The target is a Staphylococcus protein containing a glycerol-3-phosphate dehydrogenase C-terminal domain: NTKGLAISGGDVGGSKNFDAFVEQKVDVAKGFGIDEDVARRLASKYGSNVDELFNIAQTFQYHDSKLPLEIYVELVYSIQQEMVYKPNDFLVRRSGKMYFNIKDVLDYKDAVIDIMADMLDYSPAQIEAYTEEVEQAIKEAQHGNNQPAVKE

The starting binder is a 125-residue nanobody: EVQLLESGGGLVQPGGSLRLSCAASGRTDSLNLMGWFRQAPGKGREFVATIRVGNGDKYYGDSVKGRFTISRDNSKNTAYLQMNSLRAEDTAVYYCAAIVVERLSKLDLTATMYWGQGTQVTVSS

Co-folded model of the target and the binder:
Amino acid sequence: NTKGLAISGGDVGGSKNFDAFVEQKVDVAKGFGIDEDVARRLASKYGSNVDELFNIAQTFQYHDSKLPLEIYVELVYSIQQEMVYKPNDFLVRRSGKMYFNIKDVLDYKDAVIDIMADMLDYSPAQIEAYTEEVEQAIKEAQHGNNQPAVKE
Amino acid sequence: EVQLLESGGGLVQPGGSLRLSCAASGRTDSLNLMGWFRQAPGKGREFVATIRVGNGDKYYGDSVKGRFTISRDNSKNTAYLQMNSLRAEDTAVYYCAAIVVERLSKLDLTATMYWGQGTQVTVSS
Repeated sequence: NTKGLAISGGDVGGSKNFDAFVEQKVDVAKGFGIDEDVARRLASKYGSNVDELFNIAQTFQYHDSKLPLEIYVELVYSIQQEMVYKPNDFLVRRSGKMYFNIKDVLDYKDAVIDIMADMLDYSPAQIEAYTEEVEQAIKEAQHGNNQPAVKE
Repeated sequence: EVQLLESGGGLVQPGGSLRLSCAASGRTDSLNLMGWFRQAPGKGREFVATIRVGNGDKYYGDSVKGRFTISRDNSKNTAYLQMNSLRAEDTAVYYCAAIVVERLSKLDLTATMYWGQGTQVTVSS
């Protein structure tokens, strides 16, 4: 048996070769039922790593939360591959584009916390503490024009 | 583990038809998607057709839409690809693919893709 590996159309250099690479990945993503626009953004952002995001997308059908597919796959990928550990690591770092994304934080924070708690096996005390950290970051963004900590 | 048993390839003249089969065996309770990708010499792997196990949704690559039909026997773990109006450009190794999704916890899921050994399809006059 062959364990699942990312589907690859080859690695190409240069900007014109990159555009062709992205369009090849968009073609592959159709086979996985992923919208072309989403696939294009993911392939542009993640390059050859995008195959793993397409794989994660196949788990989305159990996702009965308010997360869009694109945010879901980015969250799971960040946990598995980028060592994101706390909800604010994901929610606040993304809002290094922040004022643009405060609505997304408000809409999606509960689902993000739920998924992370399950995947990272948070204790009840961790859930409580991390929820409070998210709520504090929201308060600071809403009330003080103060910027959340947006360092890597 | 899932194993994929492919059949149905071969040599055919332009305009002809072939039917590919792919039977999944092993731990098939969690099959999520089955289908085919193909690879011609010197090219990357190209999406051909897939079918979602749960709801039967079907997806086709632009180059085969209208000519190829994917189906699945719901009582079996077998997918079929009916290939009509074959052209020289369809010549490739056709790989069956399947995705299994397993639940590790309530919201912690893992997807694994399995590939068959590939079946040569050659369209030549």

The site is mostly helical. The nanobody's framework and CDR2 meet the target stretch from Q24 to G33, while CDR3 lies across target F32, N55 to Y62, and D114 to M119. Residues are numbered sequentially along each chain, without an antibody scheme, and substitutions always refer to the binder. Every structure and binding effect described here is computed, not measured.

The first candidate is Y59T, in CDR2, where the tyrosine rests against target G33. It ranks about level with the start and is not kept. The threonine only grazes target K30, and binder R52 loses its hydrogen bond to the backbone of target F32, so these contacts seem to matter little here.

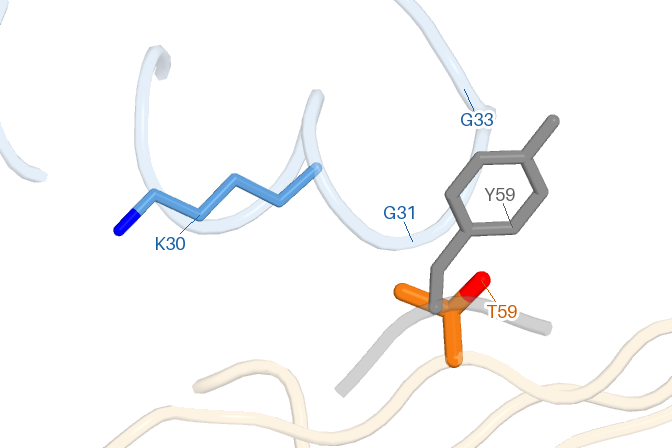
Y59T near target K30, G31 and G33, with the old side chain gray, the new one orange and target residues blue. In every panel, a dashed line is a polar contact in that particular model; only those that persist from model to model count as bonds in the text.

L107Y changes a CDR3 leucine that lies against target D114, I115 and D118 and makes a backbone hydrogen bond to D118. This candidate ranks higher and becomes the best design so far. Tyrosine keeps those contacts and also reaches target H63, while binder R103 gains a hydrogen bond to the backbone of target Y62. The larger ring probably fills the space between these two target segments more fully.

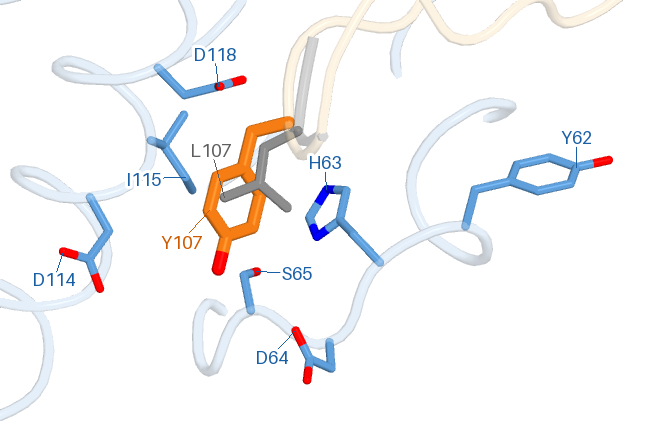
L107Y among target Y62, H63, D114, I115 and D118.

M113W replaces a CDR3 methionine that touches target F32. The ranking is essentially unchanged, and methionine stays. Tryptophan keeps F32, hydrogen-bonds to target N55 and engages T2, G4 and L5 of the target's N-terminal tail, while binder V101 loses target Q58. Contacts with a possibly flexible tail may be worth little.

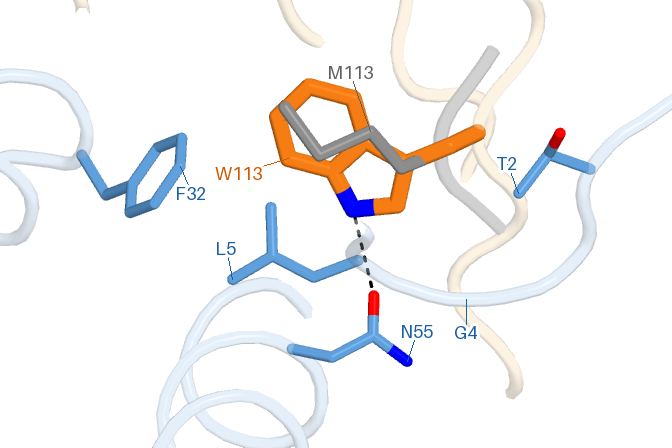
M113W with target T2, G4, L5, F32 and N55.

Y107D exchanges the tyrosine that spans target H63, D114, I115 and D118 for aspartate. The result is a far poorer predicted binder. Of those partners only D118 remains, and the backbone hydrogen bond is gone. Lost packing and repulsion between the two carboxylates are the likely causes.

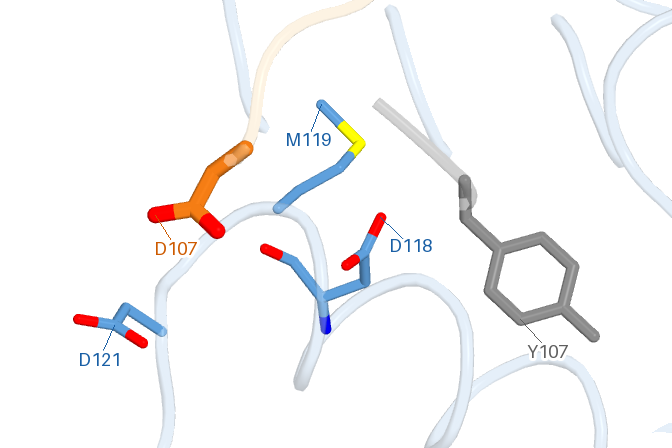
Y107D near target D118, M119 and D121, with the old binder laid onto the new pose.

In T50Q+S105R, the CDR2 threonine originally hydrogen-bonds to the backbone of target G31, and the CDR3 serine to target D118. The pair ranks much lower. Glutamine keeps the G31 bond and arginine bonds to the backbone of target D118 and M119, but binder F47, R52 and Y59 lose contacts along target K30 to G33. Longer side chains may unsettle a close fit, though neither can be blamed individually.

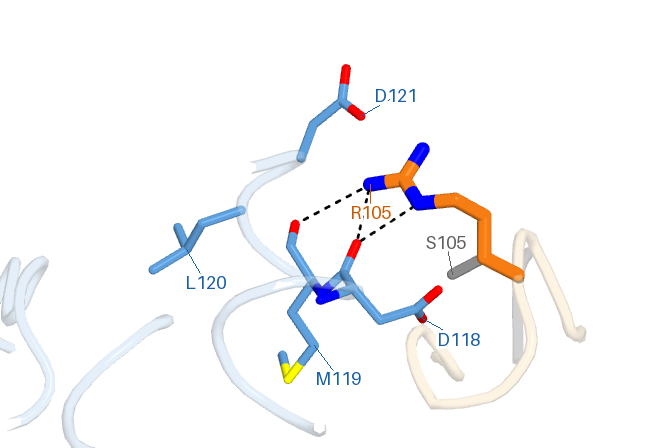
S105R beside target residues D118 to D121.

R52F+Y107G alters the CDR2 arginine that hydrogen-bonds to target Q58 and the F32 backbone, along with the tyrosine between target H63 and D118. It is inferior by the score. The binder adopts a different pose, with phenylalanine against target F32 and Q58 and glycine making no lasting contact. Losing either the arginine's bonds or the ring could account for this.

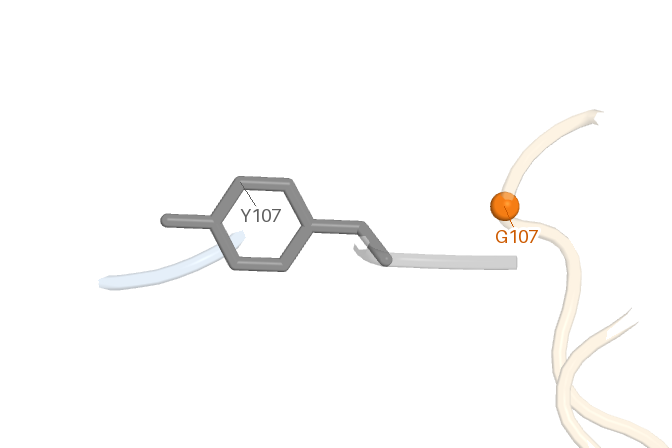
Y107G with the old binder laid onto the new pose and no target residue near enough to draw.

N32P replaces a CDR1 asparagine that, in the best design so far, hydrogen-bonds to target Y62. The candidate ranks lower. The pose changes, and proline has no stable hold on the target. It cannot supply that hydrogen bond and also restricts the backbone, which may reshape the loop.

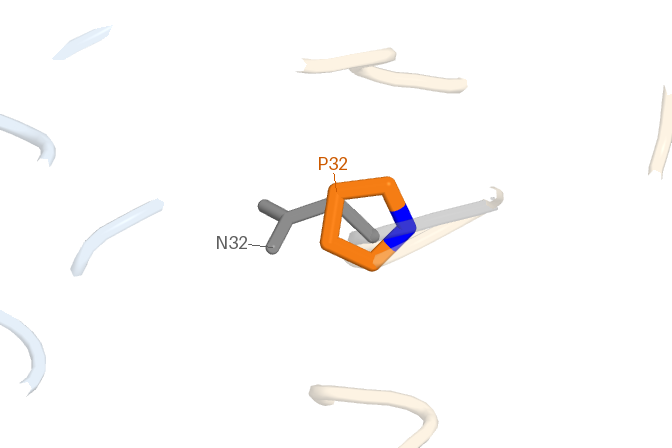
N32P with the old binder laid onto the new pose and no target residue within drawing range.

N32W+Y59T changes the same asparagine, partner of target Y62, and the tyrosine against target G33. This is a poorer predicted binder. Tryptophan hydrogen-bonds to target Q58 and lies against Q61 and Y62, the threonine just brushes target K30, and binder R52 loses both its hydrogen bonds. Since Y59T alone made little difference earlier, the bulky tryptophan is the likelier cause.

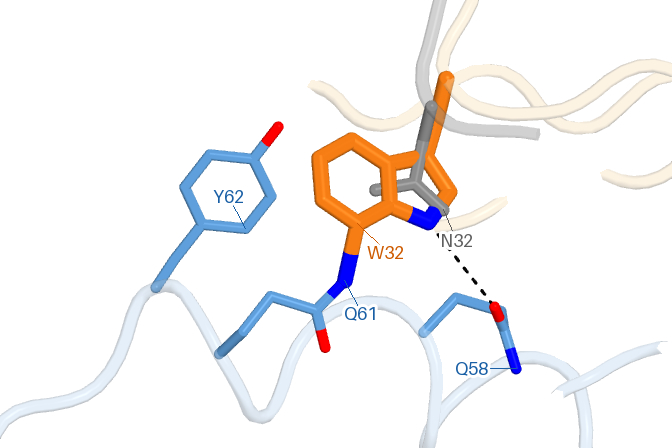
N32W with target Q58, Q61 and Y62.

Y107R+L109I replaces the tyrosine over target H63, D114, I115 and D118, plus a CDR3 leucine against target T59 and Y62. By the score, it is greatly inferior. Arginine moves to target M119 and forms a salt bridge with D121, isoleucine trades target Y62 for H63, and binder R103 and S105 lose their hydrogen bonds. Together the substitutions appear to pull CDR3 out of its seat.

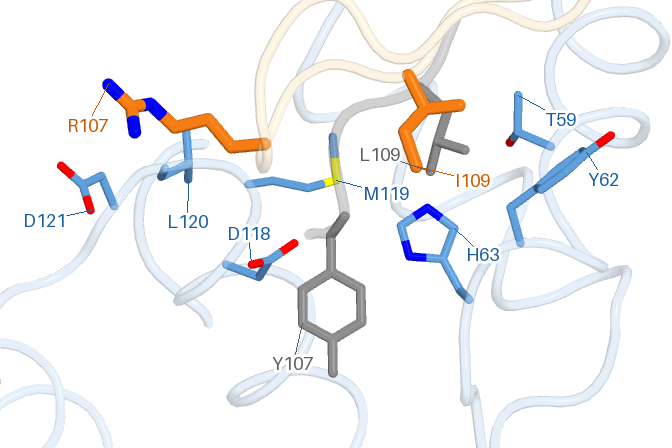
Y107R+L109I with target T59, Y62, H63 and D118 to D121, the old binder laid onto the new pose.

Y107K changes only that tyrosine, with its contacts from target H63 to the D114–D118 stretch. It ranks lower. Lysine touches target D118 and M119 and forms a salt bridge with D121, but gives up H63, D114 and I115, and binder R103 and S105 again lose their bonds. Although the patch is acidic, a complementary charge apparently cannot replace the ring's packing.

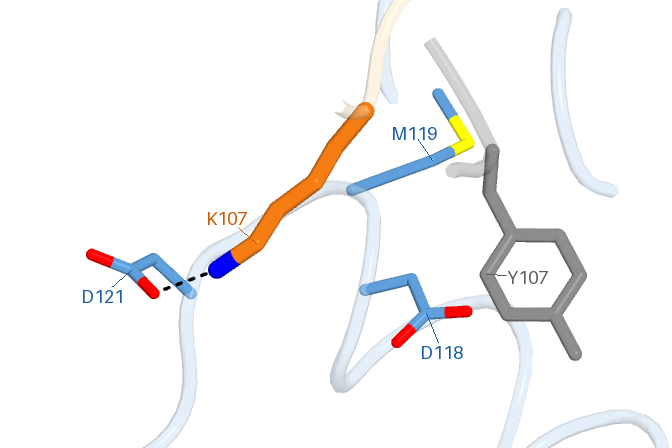
Y107K near target D118, M119 and D121, with the old binder laid onto the new pose.

L33D+I99F changes two residues that touch target F32, a CDR1 leucine and a CDR3 isoleucine that also meets target Q58. The candidate ranks far lower. Phenylalanine keeps both partners, aspartate leaves F32 and only skims Q58, and binder T50, R52 and Y59 lose contacts along target G31 to G33. A charge beside this hydrophobic spot, crowding by the new ring, or both could be responsible.

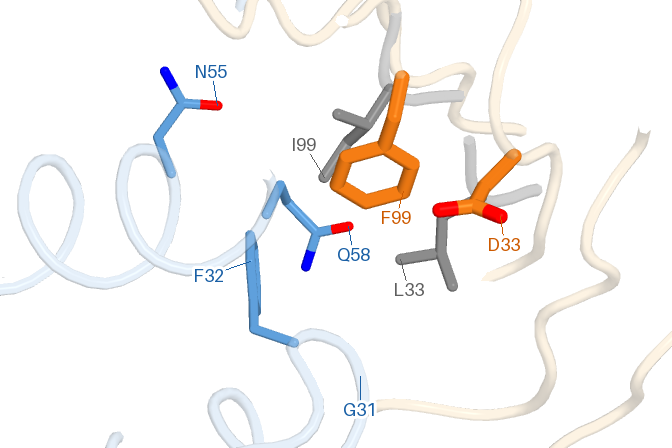
L33D+I99F around target G31, F32, N55 and Q58.

D108I replaces a CDR3 aspartate that touches target M119 and bonds through its backbone to target D118. The design is a poorer predicted binder. Isoleucine retains the M119 contact but not the bond, perhaps because its branched side chain favors a different loop shape.

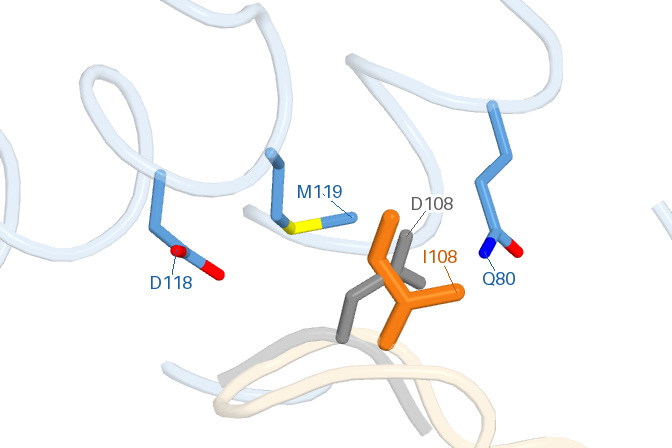
D108I with target Q80, D118 and M119.

S105Y puts tyrosine in place of the serine that hydrogen-bonds to target D118. It is inferior by the score. The ring hardly reaches D118, and a new bond from binder Y107 to target D114 does not compensate. A small hydroxyl side chain seems to suit this spot, consistent with the result for T50Q+S105R.

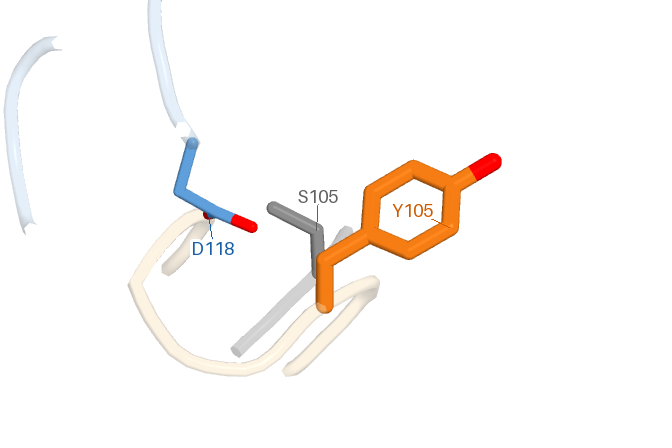
S105Y beside target D118.

I99T changes the isoleucine lying against target F32 and Q58. The candidate is superior by the score and becomes the best design so far, carrying L107Y with it. Threonine makes only light contact with either residue, but binder N32 gains hydrogen bonds to target Q58 and Q61. A smaller, more polar side chain may let CDR1 settle against these glutamines.

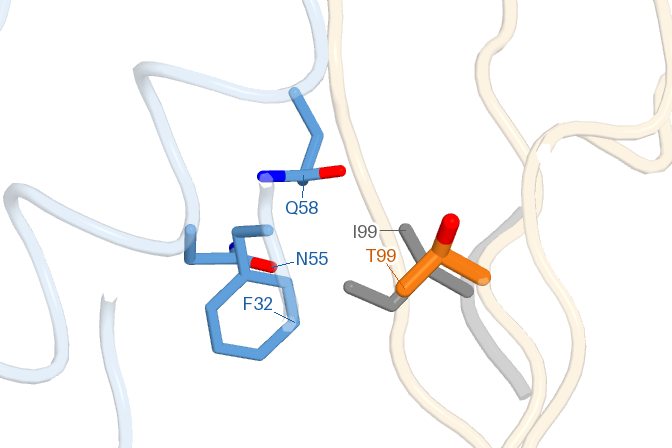
I99T with target F32, N55 and Q58.

S30G+N32H alters two CDR1 residues, a serine with no persistent target contact and the asparagine now bonded to target Q58, Q61 and Y62. This is a better predicted binder, and both substitutions are kept. Glycine stays clear of the target, while histidine lies against all three residues and retains the Y62 bond. Binder T99 now hydrogen-bonds to target Q58, R52 switches from Q58 to Q61, and V101 loses Q58. A compact polar ring may fit better than tryptophan did, but the glycine's flexibility could also contribute.

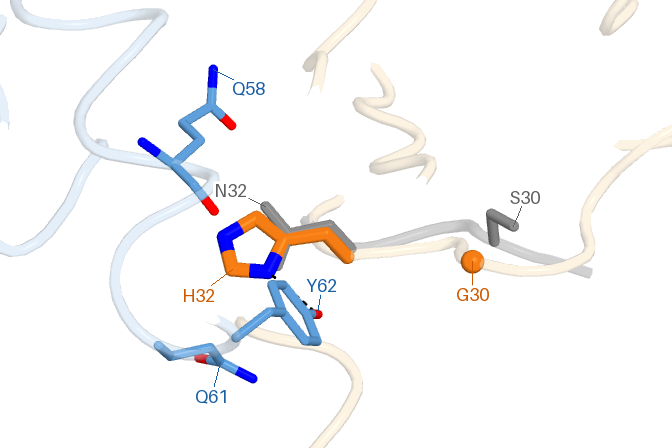
S30G+N32H with target Q58, Q61 and Y62.

L109Q+M113N replaces the leucine against target T59 and Y62 and the methionine against target F32. It ranks much lower. Glutamine touches target T59 and H63 and bonds to the Y62 backbone, while asparagine leaves F32 to bond with target N55. Binder V101 also loses target T59. The new hydrogen bonds probably fail to repay the lost hydrophobic packing, though the two effects cannot be separated.

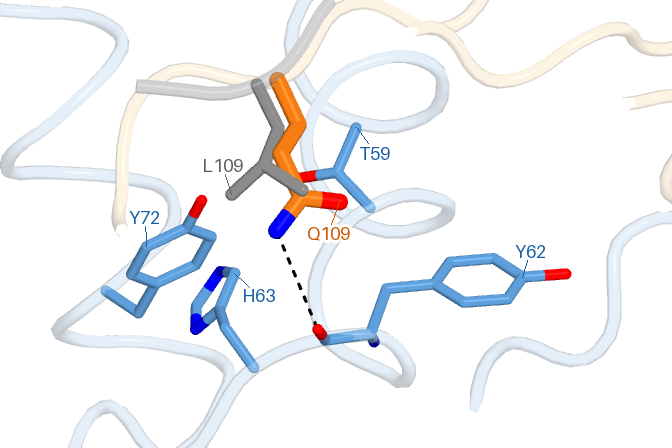
L109Q with target T59, Y62, H63 and Y72.

L33A+Y107V shortens the leucine on target F32 and the tyrosine over target H63, D114, I115 and D118. The result is a poorer predicted binder. Alanine falls short of the target, and valine keeps H63 and D118 but loses D114 and I115. Binder F47 also loses target D27, and T50 and R52 lose their bonds to the target backbone. Either shortened side chain may leave a gap.

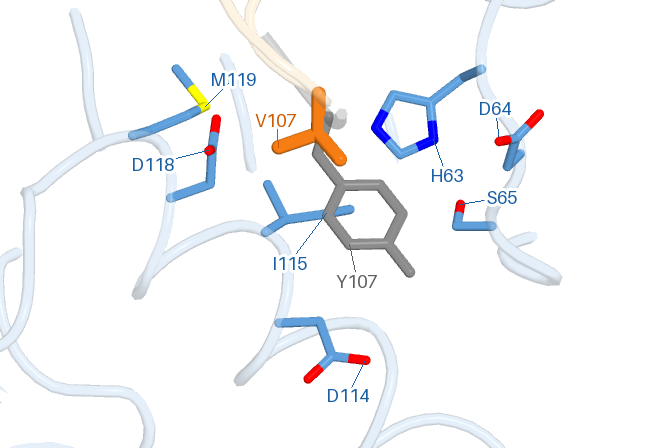
L33A+Y107V at position 107, with target H63, D114, I115, D118 and M119.

The best design overall carries S30G+N32H+I99T+L107Y, ranks far higher than the start and has a confidently predicted interface: EVQLLESGGGLVQPGGSLRLSCAASGRTDGLHLMGWFRQAPGKGREFVATIRVGNGDKYYGDSVKGRFTISRDNSKNTAYLQMNSLRAEDTAVYYCAATVVERLSKYDLTATMYWGQGTQVTVSS

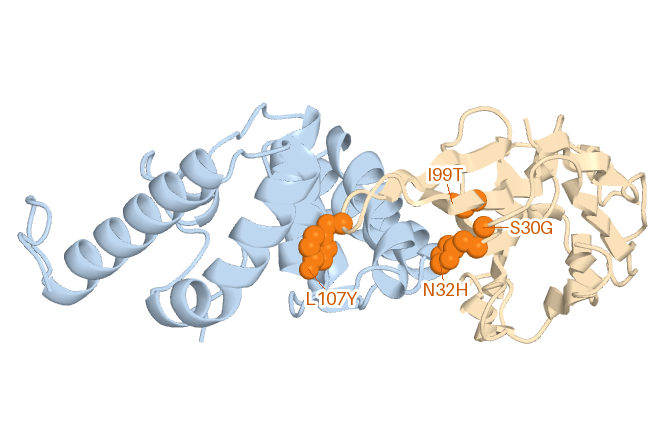
The final complex, with the target pale blue, the binder pale orange and side chains that differ from the start as orange spheres.

Against this target, the predictions favor an uncharged aromatic side chain at binder position 107, with tyrosine spanning target H63, D114, I115 and D118. Next to it, they favor keeping the small S105 bonded to target D118 and leaving D108 in place. Facing target Q58, Q61 and Y62, they favor modestly sized polar residues, namely threonine at binder position 99 and histidine at 32, the latter tested only alongside G30.

Hydrophobic side chains appear to suit binder positions 33 and 113, over target F32, and 109, against target T59 and Y62, although that evidence comes mostly from paired substitutions. Binder T50 and R52 hold the backbone of target G31 and F32, while the untested framework residues F37, F47 and D62 complete that side, with D62 forming a salt bridge to target K30.

The predictions argue against either charge at binder position 107, bulk at 105, and proline or probably tryptophan at 32. Extra contacts with the target's N-terminal tail bring no clear predicted gain, and neither do new salt bridges or hydrogen bonds made at the expense of packing around target F32 and I115.